Let's begin with a threonine. It sits in a short loop between helices of our target, an EthD domain-containing protein from Fonsecaea, and a nanobody rests against it.

Here is the target: MVYRVINLVYRSPNMTPEQFRHHYETVHAPLAVECTDPRNAPLSYTRRYVVDTGARPRGIAAPDFDCIAELTFRDEATWLRYLEGLTTGENGKRIAEDSLIFQRAAEAKLSAMELEETTVLSAETS

And here is the starting nanobody: QVQLQESGGGLVQAGGSLRLSCAASGHASSLQLSGWFRQAPGKEREFVGAIIWYLGKTSYADSVKDRFTISRDNAKNTVYLEMNNLKPEDTAVYYCAANGYIPDDITIPENYDYWGQGTQVTVSS

Here is the predicted structure of the unmutated complex.
């Protein structure tokens, strides 16, 4: 039972994709970990960066986000405590200030969902 | 950068109701806390109430509790103050305030980074 949070992240217009990825990996993500009470820590925190080589089939639009950030938690309550810790007090201030440096906060999209997962079993193991 | 614009102020008779709106623009979806303050002539700016965006949790000053209600519309980036059973002592300029994080004391004006221009509410007897 995994509570999954997806955040579509848009880089600041003041940064190249490389600067954005560097800041997220070396400054913002470590800051989020530092500001997190271990009791509320996510099970995983994954960033998936868009790579655009310039070669794209006609009719397929480029994505409008720069990164998919995914966090997983044991339940929604843990997610909500995590979020409260990163939005309140000195830790909330630090997170908010750093967010303005590297991302376009108005375009950030946050989805919260519970997943029911199914697995396609092979004919040998059903 | 966030810009806040209040609307809905005016003149109302005692016992009446008004609804104020505070529309946020710019980086509006980055806001975590919005609040209402008011200032009567010759007095300090006073806390009225606040709402935490992601929870919808509200807090109110004792003087307005049970008469005023704060709500929000996430899609419009707008916060509302519904004022009922208005009294002459509610006469003031009402200000919308907001923050990208939730400070330890939400009742202190200096803890808010963004402010509107204010809207006048006048309650006559």
């Amino acid at each position: 039972m995994v509570y999954r949070v997806i955040n579509l992240v848009y880089r600041s217009p003041n940064m190249t994709p490389e600067q954005f990825r560097h800041h997220y990996e070396t400054v913002h993500a470590p800051l989020a970990v530092e500001c997190t009470d271990p009791r509320n820590a996510p099970l995983s925190y994954t960033r998936r960066y868009v790579v655009d080589t310039g070669a794209r089939p006609r009719g397929i639009a480029a994505p409008d986000f720069d990164c998919i950030a995914e966090l997983t938690f044991r339940d929604e309550a843990t997610w909500l405590r995590y979020l409260e810790g990163l939005t309140t007090g000195e830790n909330g201030k630090r997170i908010a200030e750093d967010s303005l440096i590297f991302q376009r906060a108005a375009e950030a999209k946050l989805s919260a969902m519970e997943l029911e997962e199914t697995t396609v079993l092979s004919a040998e193991t059903s | 950068q966030v810009q806040l614009q209040e609307s809905g102020g005016g003149l109302v008779q005692a016992g009446g109701s008004l609804r104020l709106s505070c529309a946020a623009s710019g980086h509006a979806s980055s806001l975590q806390l919005s609040g209402w303050f008011r200032q009567a002539p010759g007095k300090e700016r006073e806390f009225v109430g606040a709402i935490i965006w992601y929870l919808g949790k509200t807090s109110y000053a004792d003087s307005v509790k049970d008469r005023f209600t704060i709500s929000r519309d996430n899609a419009k980036n707008t916060v509302y103050l519904e004022m009922n059973n208005l009294k002459p002592e509610d006469t003031a300029v009402y200000y919308c305030a907001a923050n990208g994080y939730i400070p330890d004391d939400i009742t202190i004006p200096e803890n808010y980074d963004y402010w509107g221009q204010g809207t006048q509410v006048t309650v006559s007897s």

Every structure and binding outcome you will meet comes from computation, and none from experiment. Numbering runs sequentially along each chain, without an antibody scheme.

That threonine is the target's Thr88. In the binder's CDR3, Ile102 leans on it and forms backbone-to-backbone hydrogen bonds with target Thr87 and Gly89, while Tyr101 lies against target Gly92 and Lys93. In CDR1, Ser29 hydrogen-bonds to the backbone of target Ala105 and Ala106, and Gln32 meets target Thr87. From CDR2, Tyr54 covers target Leu83 and Glu84.

Every change is in the binder, and we compare each variant with the best design so far, the parent.

## Variant 1: position 102

The p.Ile102Val variant's predicted grip on the target is about as tight as before. Valine, one carbon smaller, keeps the contact with target Thr88 and the backbone bonds on either side, so that carbon seems dispensable. The parent stays.

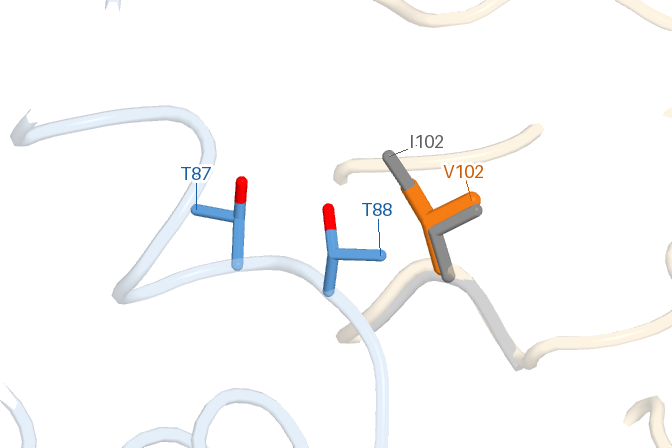
The p.Ile102Val change, with the old side chain in gray, the new one in orange, and target Thr87 and Thr88 in blue. Each close-up shows one of several predicted models, with close polar atoms joined by dashes; the description keeps to bonds found in a majority of the models.

## Variant 2: position 104

A note on p.Asp104Glu: predicted binding stays put. Either acid at this CDR3 position only grazes target Gly89. Elsewhere, binder His27 gains contact with target Leu100, while binder Ser29 loses its bond to target Ala106. We keep the parent.

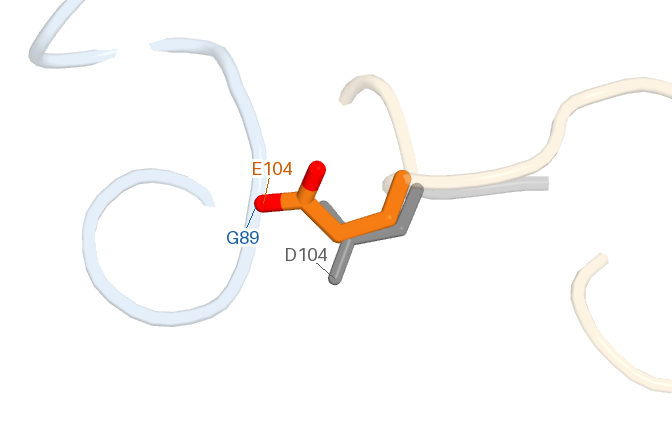
The p.Asp104Glu change beside target Gly89.

## Variant 3: positions 30, 54, 102 and 104

With p.Ser30Ile, p.Tyr54Leu, p.Ile102Val and p.Asp104Glu together, engagement with the target is predicted to intensify. In CDR1, Ser30 hardly reaches target Ala105, whereas isoleucine settles against both Ala105 and Ala106. Binder Leu54 keeps target Leu83 but gives up Glu84, and the CDR3 changes preserve their contacts. The pose also shifts, and binder His27 now meets target Ala106.

A nonpolar side chain covering small alanines is a plausible explanation, but these changes arrive together, so none earns sole credit. All four go into the new parent.

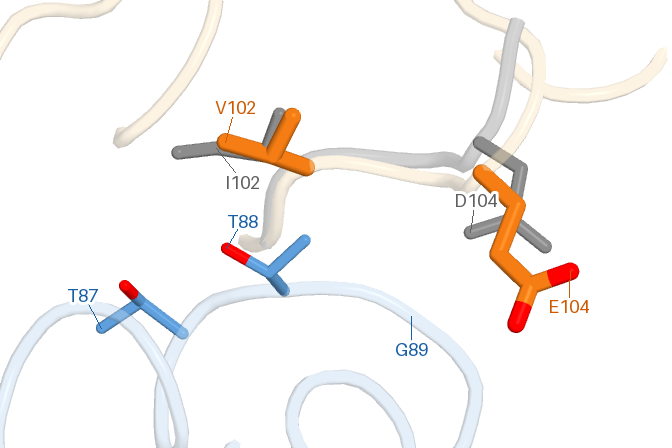
The p.Ile102Val and p.Asp104Glu changes with target Thr87, Thr88 and Gly89.

## Variant 4: positions 29, 55, 101 and 102

For p.Ser29Val, p.Leu55Val, p.Tyr101Trp and p.Val102Pro against this target, the prediction is strongly unfavorable. The variant cannot be placed reliably, so we have only the parent's contacts to reason from.

Valine lacks the hydroxyl of binder Ser29, which bonds to target Ala106. Tryptophan adds bulk where binder Tyr101 meets target Gly92, Lys93 and Ala96, and proline constrains the backbone that pairs with the target loop. Binder Leu55 has no lasting contact to lose. We cannot separate these effects, and the parent stays.

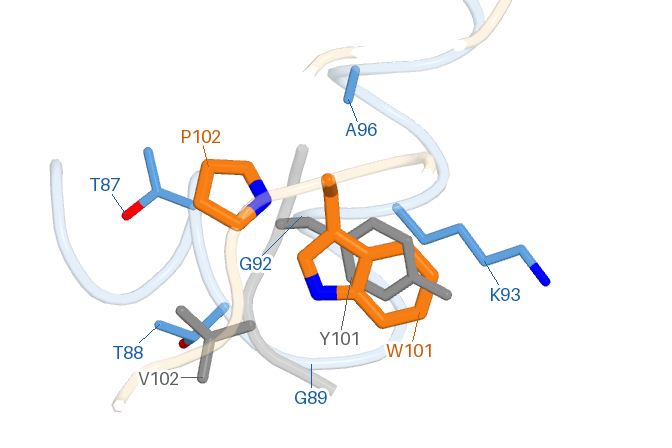
The p.Tyr101Trp and p.Val102Pro changes with target Thr87, Thr88, Gly89, Gly92, Lys93 and Ala96.

## Variant 5: position 32

The p.Gln32Lys variant's modelled grip is hardly tighter or looser than the parent's. Both side chains rest against target Thr87, perhaps through the methylene groups they share, which would make the tip less important. We keep glutamine.

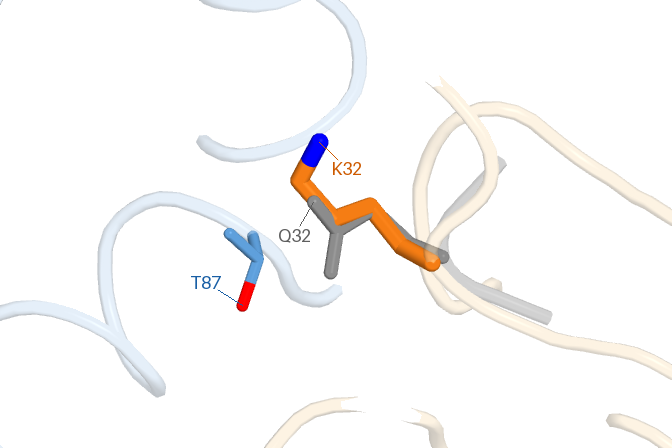
The p.Gln32Lys change beside target Thr87.

## Variant 6: position 107

As for p.Thr107Ser, computed binding stays about level. Neither residue at this CDR3 position touches the target consistently, so the missing methyl group probably has little to affect. Threonine stays.

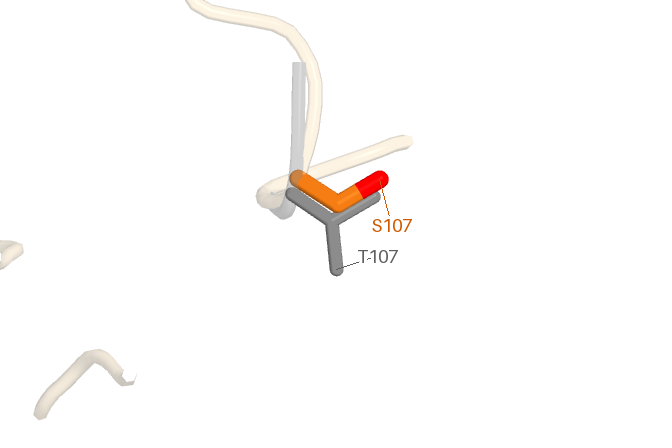
The p.Thr107Ser change, with no target residue near enough to draw.

## Variant 7: positions 30, 32, 102 and 107

Combine p.Ile30Ser, p.Gln32Lys, p.Val102Ile and p.Thr107Ser, and predicted engagement fades sharply. No trustworthy arrangement of the complex emerges.

The changes at 32 and 107 are each neutral alone, and isoleucine and valine are interchangeable at 102 in the starting design. Suspicion therefore falls on losing binder Ile30's cover of target Ala105 and Ala106. Yet the starting design docks with serine there, so the combination may matter. We keep the parent.

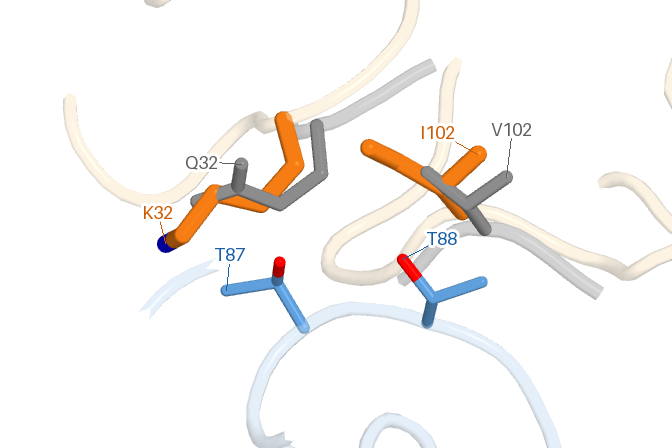
The p.Val102Ile and p.Gln32Lys changes with target Thr87 and Thr88.

## Variant 8: position 101

Set p.Tyr101Lys against the target, and the computed verdict is strongly unfavorable. The parent's tyrosine lies along target Gly92, Lys93 and Ala96, while the variant finds no dependable placement.

Glycine and alanine leave a helix surface open to a broad ring. Lysine probably covers it poorly, and may also be repelled by target Lys93. Tyrosine stays.

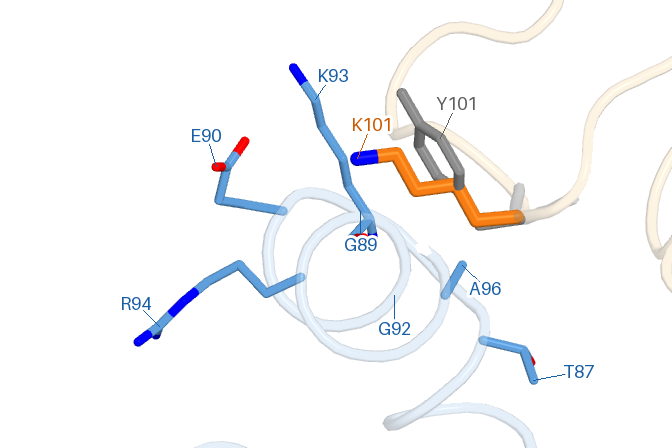
The p.Tyr101Lys variant laid onto the parent's pose, among target residues including Gly92, Lys93, Arg94 and Ala96.

## Variant 9: position 54

The p.Leu54Ser variant's predicted grip is looser than before. Leucine sits against target Leu83, which serine only brushes. Binder Leu55 picks up target Glu84, but that apparently cannot replace the lost hydrophobic contact. We keep the parent.

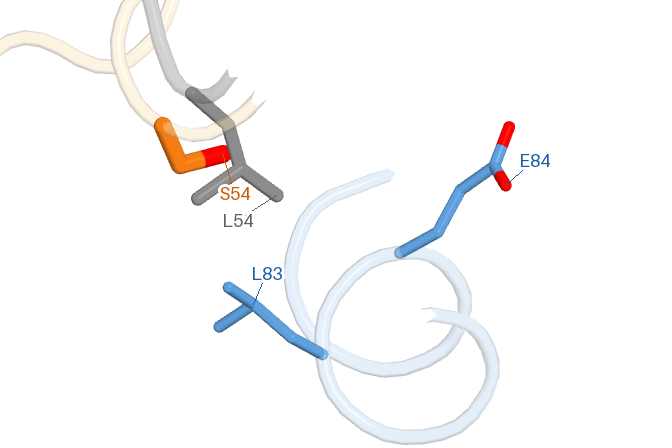
The p.Leu54Ser change with target Leu83 and Glu84.

## Variant 10: position 27

A note on p.His27Met: predicted binding goes up. Both residues at this CDR1 position touch target Ala106, so the contacts alone don't explain the gain. A flexible, nonpolar chain may fit the alanine's methyl group better than a polar ring does. This variant becomes the parent.

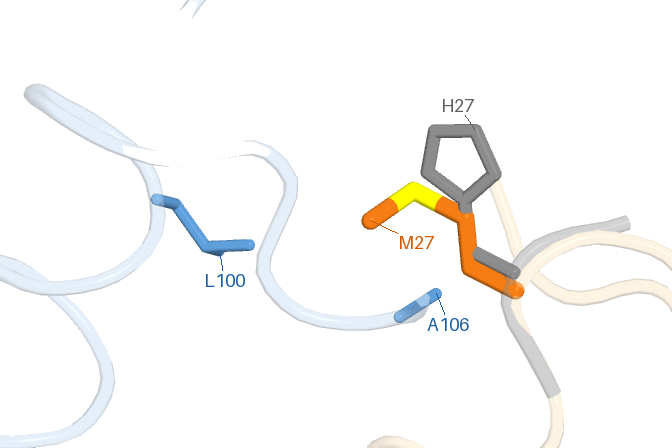
The p.His27Met change with target Leu100 and Ala106.

## Variant 11: position 27

The p.Met27Val variant's engagement with the target is expected to fade. Valine still meets target Ala106, so again the contacts offer no explanation. Being nonpolar seems insufficient here, and a short, branched side chain may lack methionine's reach and adaptability. Methionine stays.

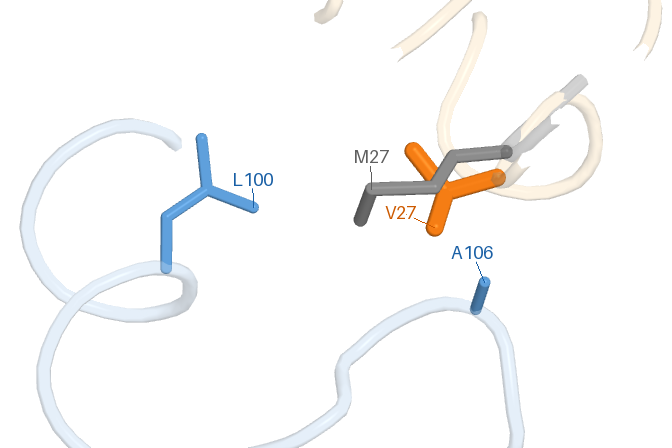
The p.Met27Val change with target Leu100 and Ala106.

## Variant 12: position 102

For p.Val102Ser against this target, the prediction is unfavorable. Serine retains the backbone bonds to target Thr87 and Gly89 but loses valine's contact with Thr88. That suggests this position has two jobs: its backbone pairs with the loop, and its side chain covers the threonine. We keep valine.

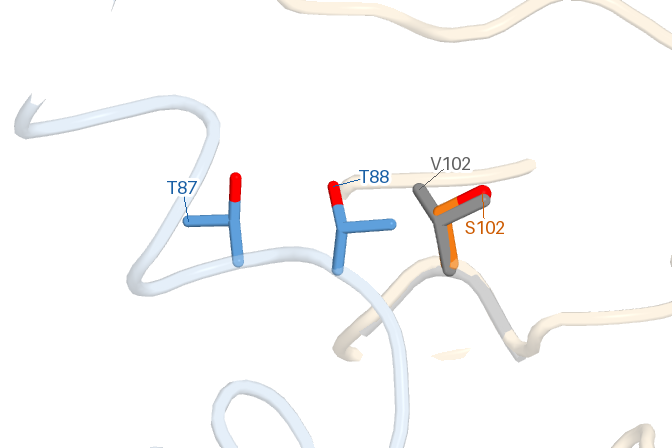
The p.Val102Ser change with target Thr87 and Thr88.

## Variant 13: position 27

The p.Met27Tyr variant's modelled grip is looser than the parent's. Tyrosine keeps target Ala106 and even adds target Leu100, so touching more of the target does not guarantee a gain. Perhaps its rigid ring, like histidine's, fits less comfortably than methionine. The parent stays.

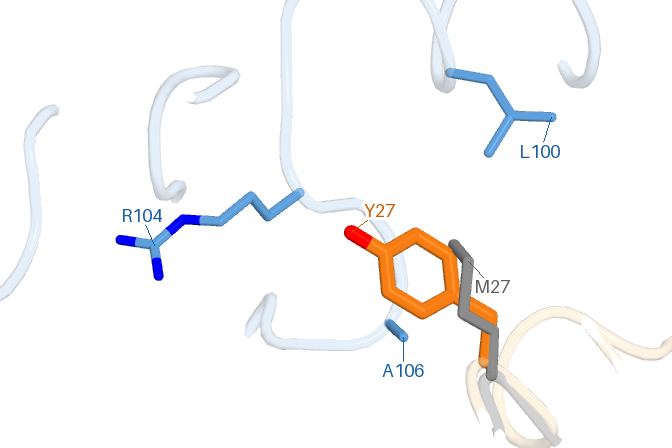
The p.Met27Tyr change with target Leu100, Arg104 and Ala106.

## Variant 14: position 102

With p.Val102Pro, predicted binding goes down steeply. Valine covers target Thr88 and bonds to the backbone of Thr87 and Gly89, whereas the proline variant has no reliable docked position.

Proline lacks an amide hydrogen and restricts backbone shape, so it probably disrupts that pairing. This change could also account for the fall in variant 4, without clearing its companions there. Valine stays.

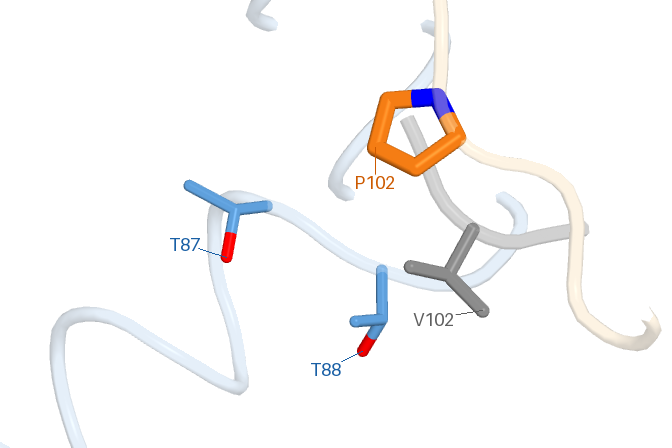
The p.Val102Pro change with target Thr87 and Thr88.

## Variant 15: position 100

The p.Gly100Phe variant's engagement is predicted to intensify. In the binder's CDR3, glycine scarcely reaches target Ala96, while phenylalanine lies against the target's Leu100. Binder Met27 now meets that leucine too. The likely benefit is a small hydrophobic cluster, with CDR1 and CDR3 sheltering the same target side chain. This variant becomes the parent.

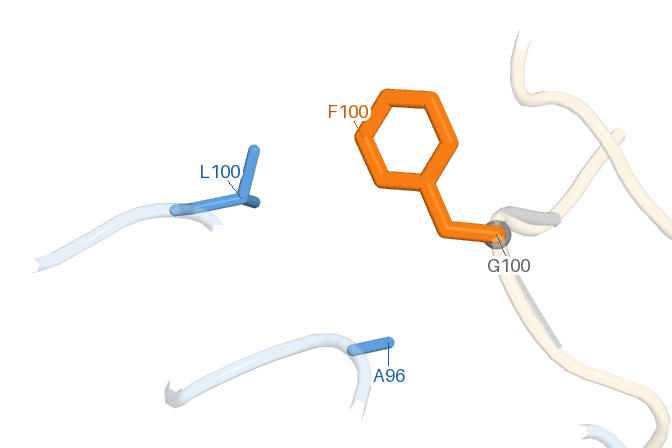
The binder's p.Gly100Phe change with target Ala96 and Leu100.

## Variant 16: positions 30, 54, 101 and 102

Taken together, p.Ile30Val, p.Leu54Phe, p.Tyr101Ile and p.Val102Thr are computed to be strongly unfavorable. The complex is too uncertain to show us new contacts.

Valine shortens the side chain over target Ala105 and Ala106, and phenylalanine adds bulk at target Leu83 and Glu84, both touched by the parent's Leu54. Isoleucine removes the ring from target Gly92 and Lys93, and threonine adds polarity beside target Thr88. Variant 8 makes the lost ring a reasonable suspect, but nothing here isolates it. We keep the parent.

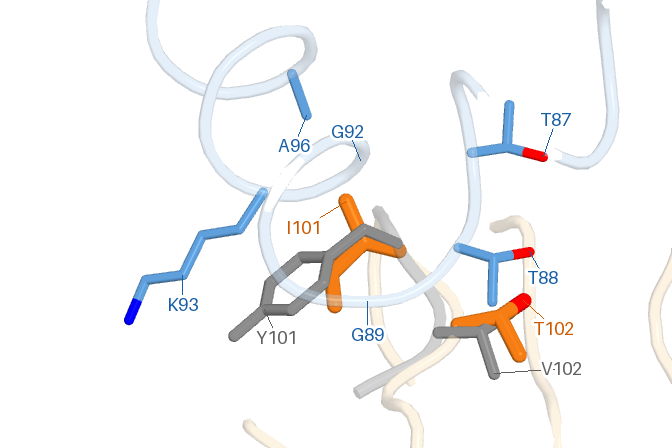
The p.Tyr101Ile and p.Val102Thr changes with target Thr87, Thr88, Gly89, Gly92, Lys93 and Ala96.

## What this target wants

Our best design is variant 15, predicted to bind far better than the start, with a confidently modelled interface. It carries p.His27Met, p.Ser30Ile, p.Tyr54Leu, p.Gly100Phe, p.Ile102Val and p.Asp104Glu.

Here is its sequence: QVQLQESGGGLVQAGGSLRLSCAASGMASILQLSGWFRQAPGKEREFVGAIIWLLGKTSYADSVKDRFTISRDNAKNTVYLEMNNLKPEDTAVYYCAANFYVPEDITIPENYDYWGQGTQVTVSS

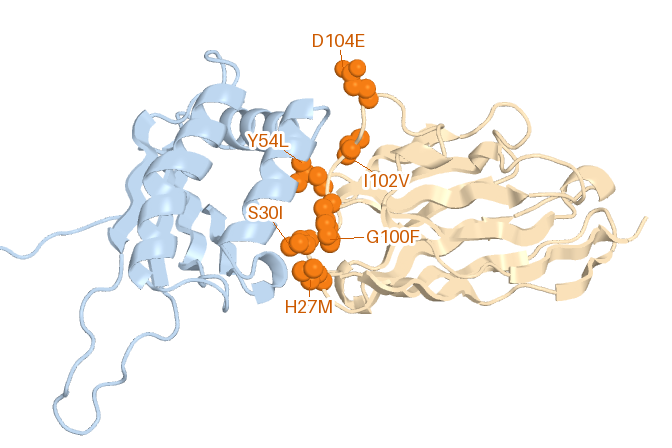
The whole final complex, with the target in pale blue, the binder in pale orange, and side chains that differ from the start as orange spheres.

So we return to our threonine. The predictions favor valine or isoleucine at binder position 102, covering target Thr88 while the backbone pairs with Thr87 and Gly89. Next door, they favor binder Tyr101 against target Gly92 and Lys93, and binder Phe100 against target Leu100.

In CDR1, they favor flexible, nonpolar Met27 over target Leu100 and Ala106. Binder Ile30 covers target Ala105 and Ala106, and binder Ser29 bonds to the backbone of that same Ala106, although neither position is tested alone. In CDR2, they favor a side chain at 54 large enough to cover target Leu83, such as leucine. Binder positions 32, 104 and 107 tolerate the single changes tried.

What they disfavor in the binder is serine at 54 or 102, valine or a polar ring at 27, and, most strongly, lysine at 101 or proline at 102.